# Antibody Fv variants against a NIPSNAP domain-containing protein

The target is a NIPSNAP domain-containing protein from Actinomycetota.

Target sequence: MILEVRTYRLKPGTSGEFLRVMREESVPLLERAGLRVVDFGRSLVAEDGHEEAYLIRAFGSLEEHERQEREFYGSEAWLTGPREAIVSRIESYHTIVMEASEEAVKALGQR

Starting Fv, with heavy (H:) and light (L:) chains each numbered sequentially: VH: QITLKESGPTLVKPTQTLTLTCTVSGFSLLLYYVHWIRQPPGKALEWLGVISRRGYTNYNAAFMSRLTITKDNSKNQVVLTMNNMDPVDTATYYCARFDILFLILEYWGQGTLVTVSS VL: DIQMTQSPSSLSASVGDRVTITCKASQDTSNLVAWYQQKPGKAPKLLIYDVKRRATGVPDRFSGSGYGTDFTFTISSLQPEDIATYFCQQSLVEPFTFGQGTKLEIK

All structures and all shifts in binding are computational predictions, and none has been checked by experiment.

## 1. H:Y56R

With H:Y56R in CDR-H2, the modelled interface deteriorates sharply. The original tyrosine rests against target E66 (target residues carry no prefix). Arginine might seem a natural partner for a glutamate, but the variant cannot be placed reliably on the target, so there are no new contacts to explain the loss. The starting design remains the current lead.

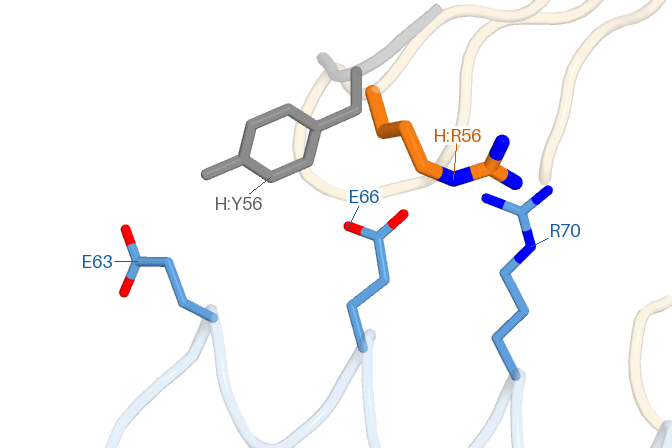
H:Y56R is laid onto the starting pose, with the old side chain gray, the new one orange and target E63, E66 and R70 blue. Here and below, any dashes link polar atoms that lie close in one sampled model; the text follows the consensus of the predictions, so the two can differ.

## 2. H:L31I + L:R53H + L:L92F

The modelled interface deteriorates markedly under H:L31I + L:R53H + L:L92F, and the set is dropped. In the current lead, H:L31 in CDR-H1 lies against T95, L:R53 in CDR-L2 forms a salt bridge with E84 and contacts S88, and L:L92 in CDR-L3 only grazes L79. A shorter, mostly neutral histidine could forfeit the salt bridge, but the new complex is too uncertain to inspect, and no single change can be blamed.

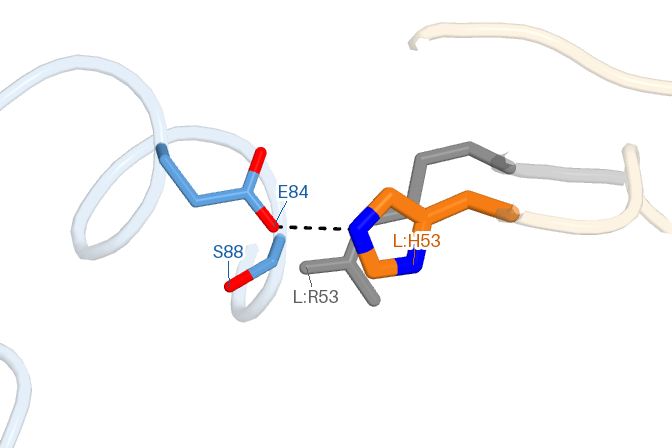
L:R53H is shown with target E84 and S88.

## 3. H:L101Y

H:L101Y, in CDR-H3, leaves the modelled interface essentially unchanged. Leucine packs against Y73 and Y93, and tyrosine keeps both contacts while reaching R6, Y8 and I90. The site evidently has room for an aromatic ring, although the wider contact brings no predicted benefit. The current lead keeps leucine.

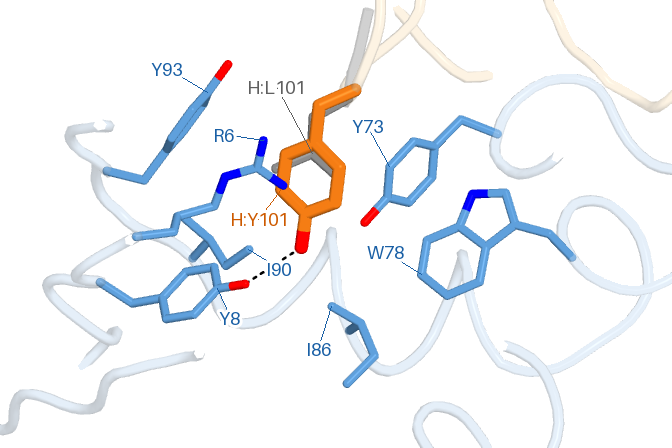
H:L101Y appears among target residues including R6, Y8, Y73, I90 and Y93.

## 4. H:R54Q

The CDR-H2 change H:R54Q greatly improves the modelled interface, and this variant becomes the current lead. Arginine lies along L62 and E66 of a target helix and forms a salt bridge with E63. Glutamine preserves the packing but gives up the charge pair. Both H:Q54 and its neighbour H:R53 gain backbone hydrogen bonds to E66, while H:Y33 loses its packing against that residue. A plausible reading is that a neutral side chain lets the loop settle around E66, and that this fit outweighs the salt bridge.

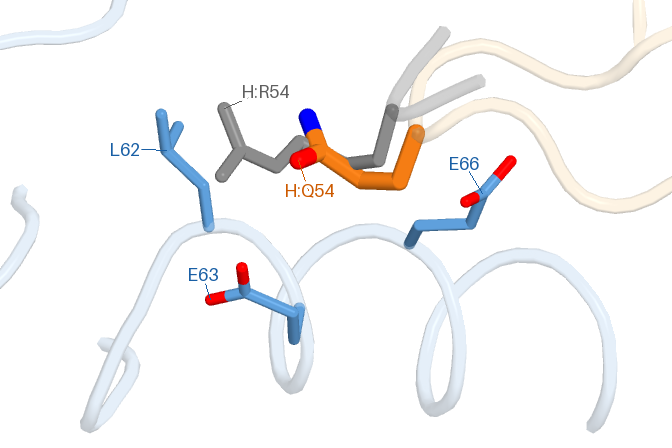
H:R54Q is drawn beside target L62, E63 and E66.

## 5. H:Y33F + H:Y56W + H:F102L

When H:Y33F + H:Y56W + H:F102L alters all three heavy-chain CDRs, the modelled interface deteriorates. Lacking the tyrosine hydroxyl, H:F33 leans on E66 instead of hydrogen bonding to it. H:W56 makes only marginal contact with E66, as the tyrosine does. H:L102 retains the backbone hydrogen bond to R83 and the packing against V87 and Y93, but no longer reaches I90. Either the missing hydroxyl or the smaller hydrophobic side chain could be responsible, and none of the changes is kept.

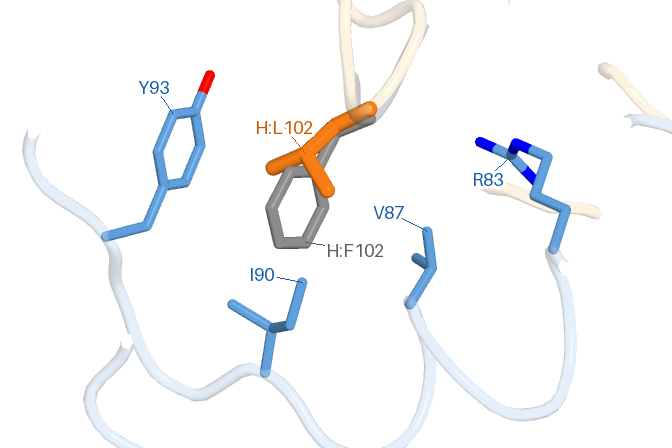
H:F102L is shown with target R83, V87, I90 and Y93.

## 6. H:R53Q

H:R53Q in CDR-H2 causes the modelled interface to deteriorate, so arginine stays. H:R53 makes a backbone hydrogen bond to E66 and a salt bridge with E69, whereas glutamine makes neither and merely brushes E66. The loop probably loses part of its hold on the helix, although this variant alone cannot tell which interaction matters more.

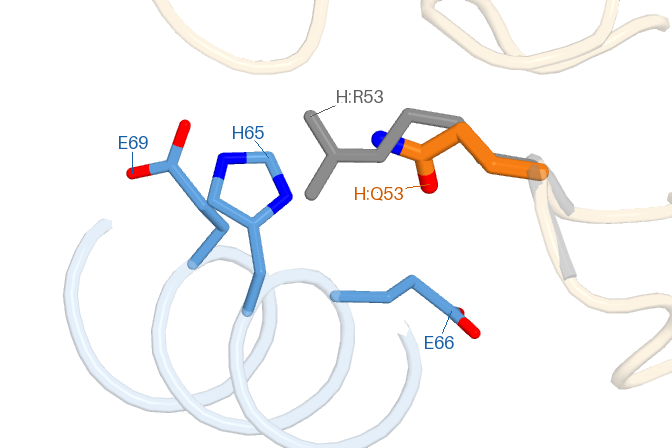
H:R53Q appears next to target H65, E66 and E69.

## 7. H:L101N

A large deterioration of the modelled interface follows H:L101N in CDR-H3, and the change is discarded. Asparagine still contacts Y73 and forms hydrogen bonds with R6 and Y93, but loses leucine's packing against Y93. Gains elsewhere, including a hydrogen bond from H:Y56 to E63, do not compensate. Since tyrosine is tolerated here, the site seems to need a sizeable nonpolar surface. A small amide offers little of that and is costly to remove from water.

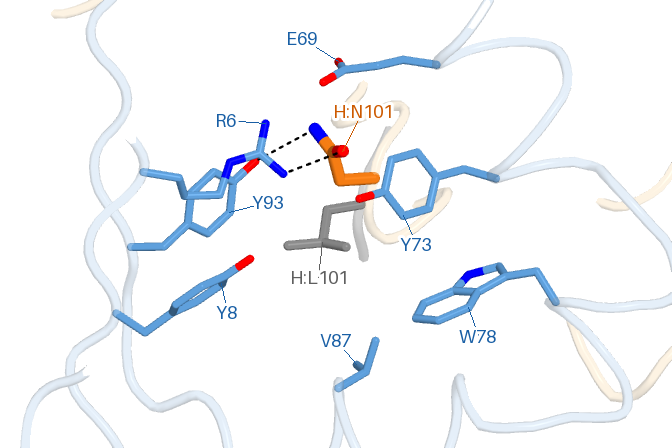
H:L101N is drawn with target residues including R6, Y73 and Y93.

## 8. H:R53N + H:Q54F + H:F102Y

The modelled interface deteriorates with H:R53N + H:Q54F + H:F102Y, leaving the current lead in place. In CDR-H2, both new residues keep their backbone hydrogen bonds to E66, and H:F54 adds packing against E63, but H:N53 lacks the salt bridge to E69. In CDR-H3, H:Y102 holds on to R83, V87 and Y93 while losing I90. H:Y33 also loses its hydrogen bond to E66. These last two losses echo variant 5, which suggests that they matter, though neither is isolated.

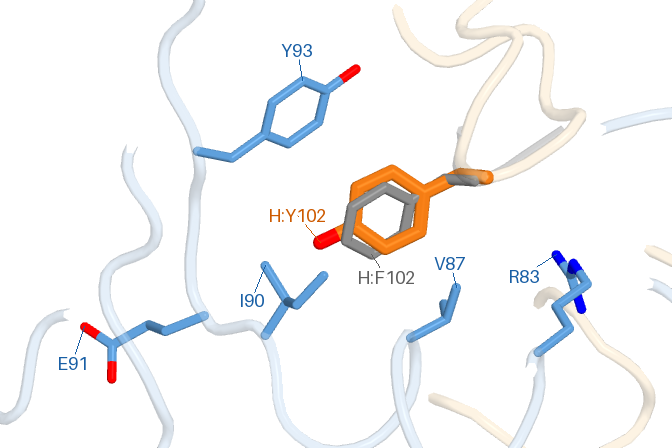
H:F102Y is shown with target R83, V87, I90, E91 and Y93.

## 9. H:L103I

With H:L103I in CDR-H3, the modelled interface improves, and the change joins H:R54Q in the current lead. Leucine only skims Y73, L79 and R83, whereas isoleucine packs against R83. Nearby, H:I100 shifts its contact from R70 to E69. Leucine and isoleucine are alike in size and hydrophobicity, so the gain probably comes from shape, with branching closer to the backbone seating the loop better against R83.

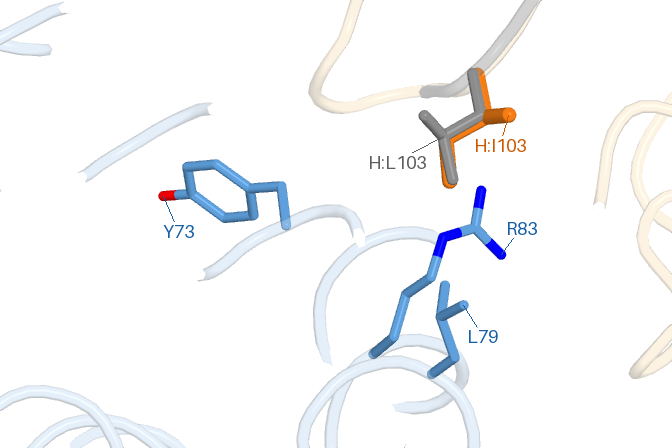
H:L103I appears with target Y73, L79 and R83.

## 10. H:R53K

The modelled interface holds steady under H:R53K, which is not adopted. Lysine reproduces the contacts of arginine at this CDR-H2 position: the backbone hydrogen bond and packing at E66, and the salt bridge with E69. H:I100 also regains contact with R70. The two long, positively charged side chains appear interchangeable here.

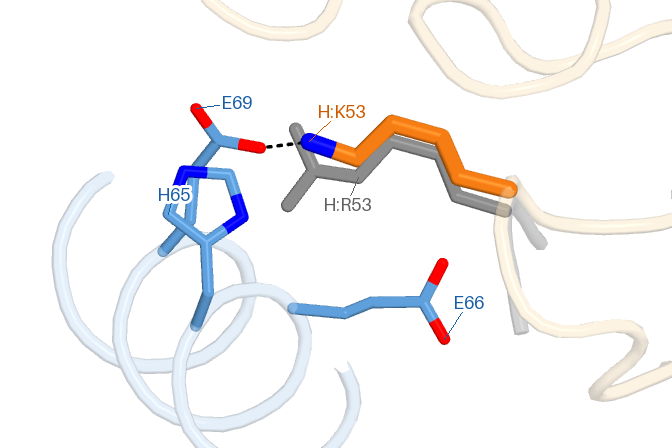
H:R53K is drawn beside target H65, E66 and E69.

## 11. H:R53S

H:R53S makes no appreciable difference to the modelled interface, and the current lead retains arginine. Serine gives up the E69 salt bridge and the packing against E66, but forms a hydrogen bond with E66. H:Y33 and H:I100 pick up packing against E66 and R70, respectively. The positive charge therefore looks dispensable. Of the single changes at this position, only glutamine loses all hydrogen bonding to E66, which may be why only it fares worse.

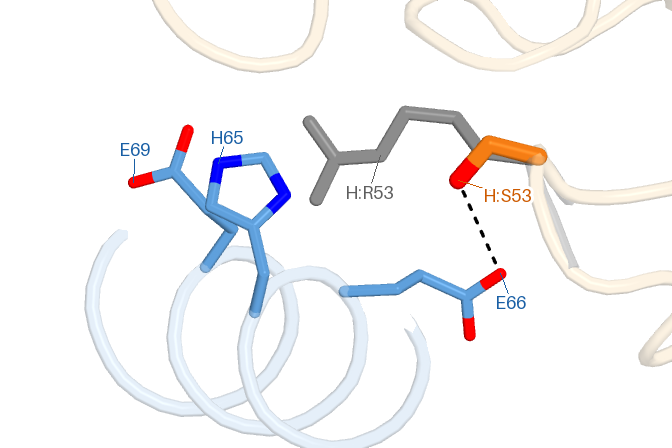
H:R53S is shown with target H65, E66 and E69.

## 12. H:Q54W

After H:Q54W in CDR-H2, the modelled interface is much as before, and glutamine stays. Tryptophan preserves the packing against L62 and E66 and the backbone hydrogen bond to E66, while H:Y56 gains contact with R70. That two such different neutral residues perform alike supports the idea that backbone placement counts for more here than side-chain size.

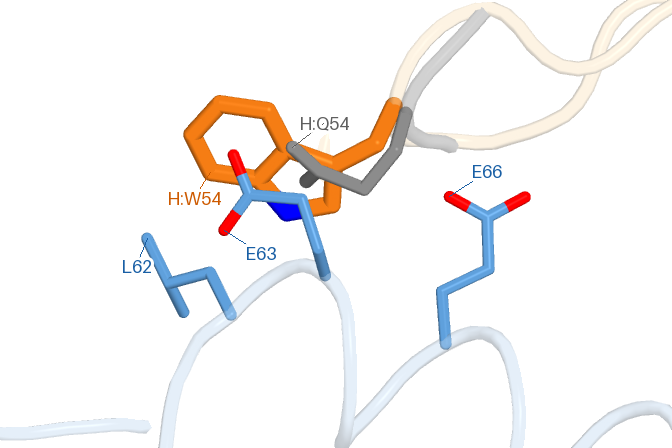
H:Q54W appears alongside target L62, E63 and E66.

## 13. H:R53K + H:D99G + L:R53K

H:R53K + H:D99G + L:R53K makes the modelled interface deteriorate severely and is rejected. No dependable binding geometry emerges, so only the old contacts can be read. H:D99 in CDR-H3 hydrogen bonds to Y93 and packs against it, and L:R53 pairs with E84. H:R53K is tolerated alone, which directs suspicion to the other changes. Glycine would remove the side chain facing Y93 and could loosen the loop, but its effect cannot be separated from that of L:R53K.

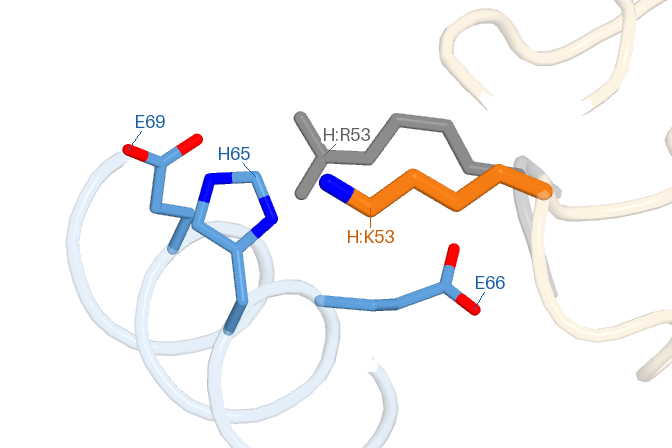
H:R53K is laid onto the earlier design's pose near target H65, E66 and E69.

## 14. H:F102D

With H:F102D in CDR-H3, the modelled interface deteriorates steeply, so phenylalanine is retained. Its ring covers V87, I90 and Y93. Aspartate keeps the backbone hydrogen bond to R83 and adds a hydrogen bond to Y93, but loses all of that packing. The likely cost is the replacement of a large nonpolar surface by a small charged group on a hydrophobic patch.

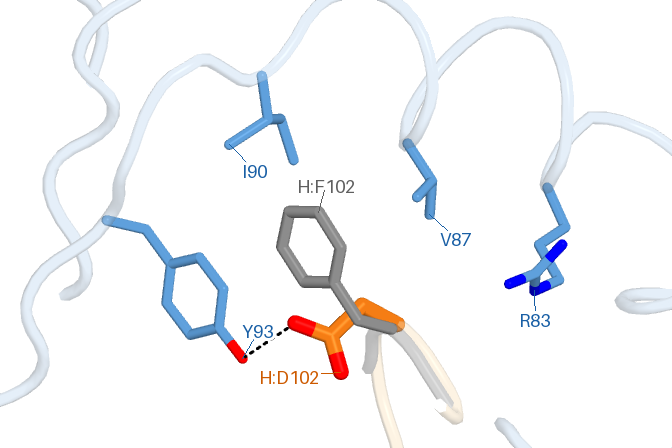
H:F102D is drawn with target R83, V87, I90 and Y93.

## 15. H:S52H

The CDR-H2 change H:S52H leads to a deterioration of the modelled interface and is not carried forward. Like serine, histidine hydrogen bonds to E66, and it also reaches R70. H:Y33 gains packing against E66, but H:Q54 loses its backbone hydrogen bond to that residue. The bulkier ring may disturb the close fit of the loop around the glutamate.

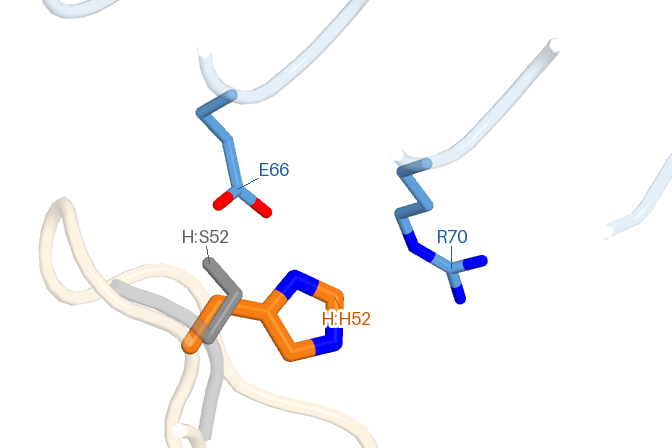
H:S52H is shown with target E66 and R70.

## 16. L:S30Y + L:R53Y + L:L92F

The modelled interface improves with L:S30Y + L:R53Y + L:L92F, and all three changes enter the current lead. L:Y30 in CDR-L1 and L:F92 in CDR-L3 turn glancing contacts into packing against T80 and L79, respectively. In CDR-L2, L:Y53 replaces the salt bridge to E84 with a hydrogen bond and lies against E84 and S88, while L:K52 takes over the charge pairing. The aromatic rings plausibly fill space along this helical surface, but the credit belongs to the set. L:L92F also occurs in variant 2, so it is not harmful in every context.

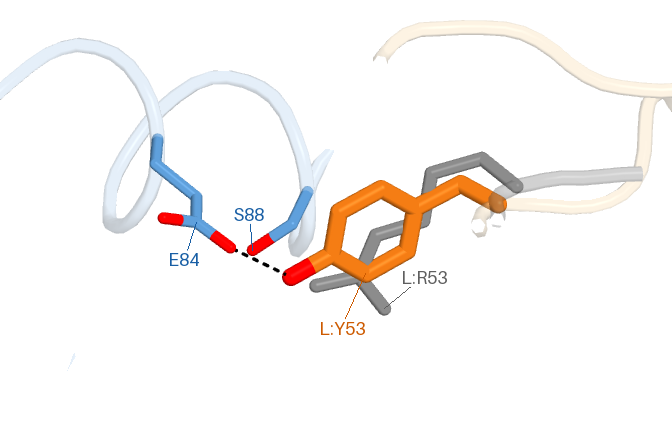
L:R53Y appears beside target E84 and S88.

## 17. H:Y32L + H:L101K + L:L32T

Under H:Y32L + H:L101K + L:L32T, the modelled interface deteriorates strongly, and the current lead stands. Position H:32 in CDR-H1 has only faint contact with Y93 before and after. H:K101 still packs against Y73 and Y93 and hydrogen bonds to the latter, but it loses V87 and brings a positive charge close to R6. In CDR-L1, L:T32 gives up leucine's contact with L79. New hydrogen bonds from H:R53 to H65 and from L:Y49 to K11 do not offset the damage. Charge repulsion and lost hydrophobic packing are both plausible causes.

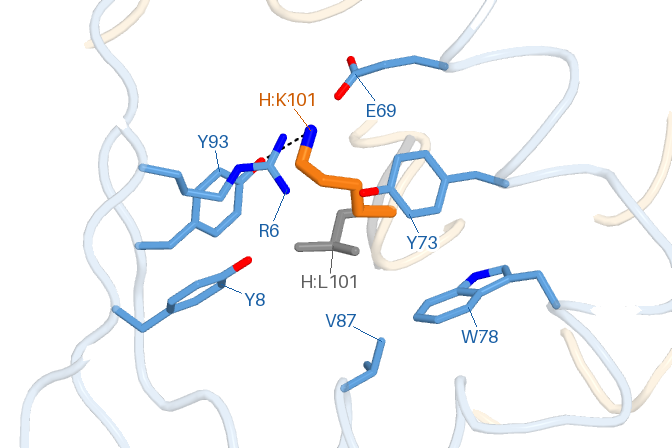
H:L101K is drawn among target residues including R6, Y73, V87 and Y93.

## Final design and what the predictions favor

The best design is variant 16, which carries H:R54Q + H:L103I + L:S30Y + L:R53Y + L:L92F. Its modelled interface is greatly improved over the start and is predicted with confidence.

Final sequence: VH: QITLKESGPTLVKPTQTLTLTCTVSGFSLLLYYVHWIRQPPGKALEWLGVISRQGYTNYNAAFMSRLTITKDNSKNQVVLTMNNMDPVDTATYYCARFDILFIILEYWGQGTLVTVSS VL: DIQMTQSPSSLSASVGDRVTITCKASQDTYNLVAWYQQKPGKAPKLLIYDVKYRATGVPDRFSGSGYGTDFTFTISSLQPEDIATYFCQQSFVEPFTFGQGTKLEIK

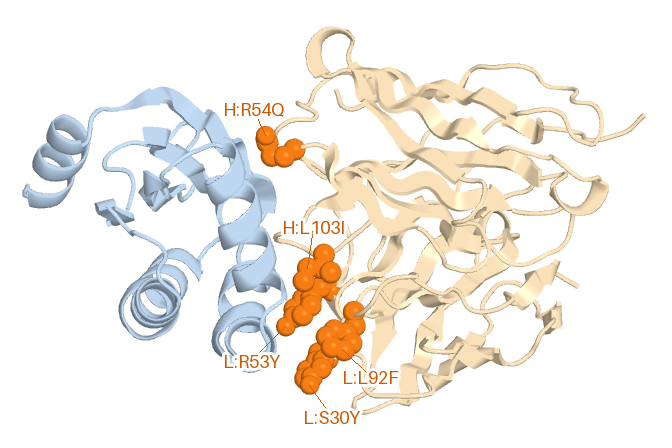
The whole final complex is shown with the target pale blue, the binder pale orange and side chains that differ from the start as orange spheres.

Around target E66, the predictions favor a close network of hydrogen bonds, supplied by the hydroxyl-bearing H:Y33, a small H:S52 and the backbone at H:53 and H:54. Glutamine or tryptophan suits H:54, while arginine is disfavored despite the acidic surroundings. H:53 accepts arginine, lysine or serine, but does less well with glutamine. Histidine at H:52 and arginine in place of H:Y56 are best avoided.

On the patch formed by Y73, V87, I90 and Y93, they favor hydrophobic bulk from CDR-H3: leucine or tyrosine at H:101 and phenylalanine at H:102, with isoleucine at H:103 against the adjacent R83. Small polar or charged residues at H:101 and H:102 accompany large predicted losses even when they add hydrogen bonds. Keeping H:D99 against Y93 appears prudent, although its role is not tested alone.

Along L79 to S88, the predictions favor aromatic residues at L:30, L:53 and L:92 as a group, with L:L32 against L79 and with L:D50 and L:K52 matching the charges of R83 and E84.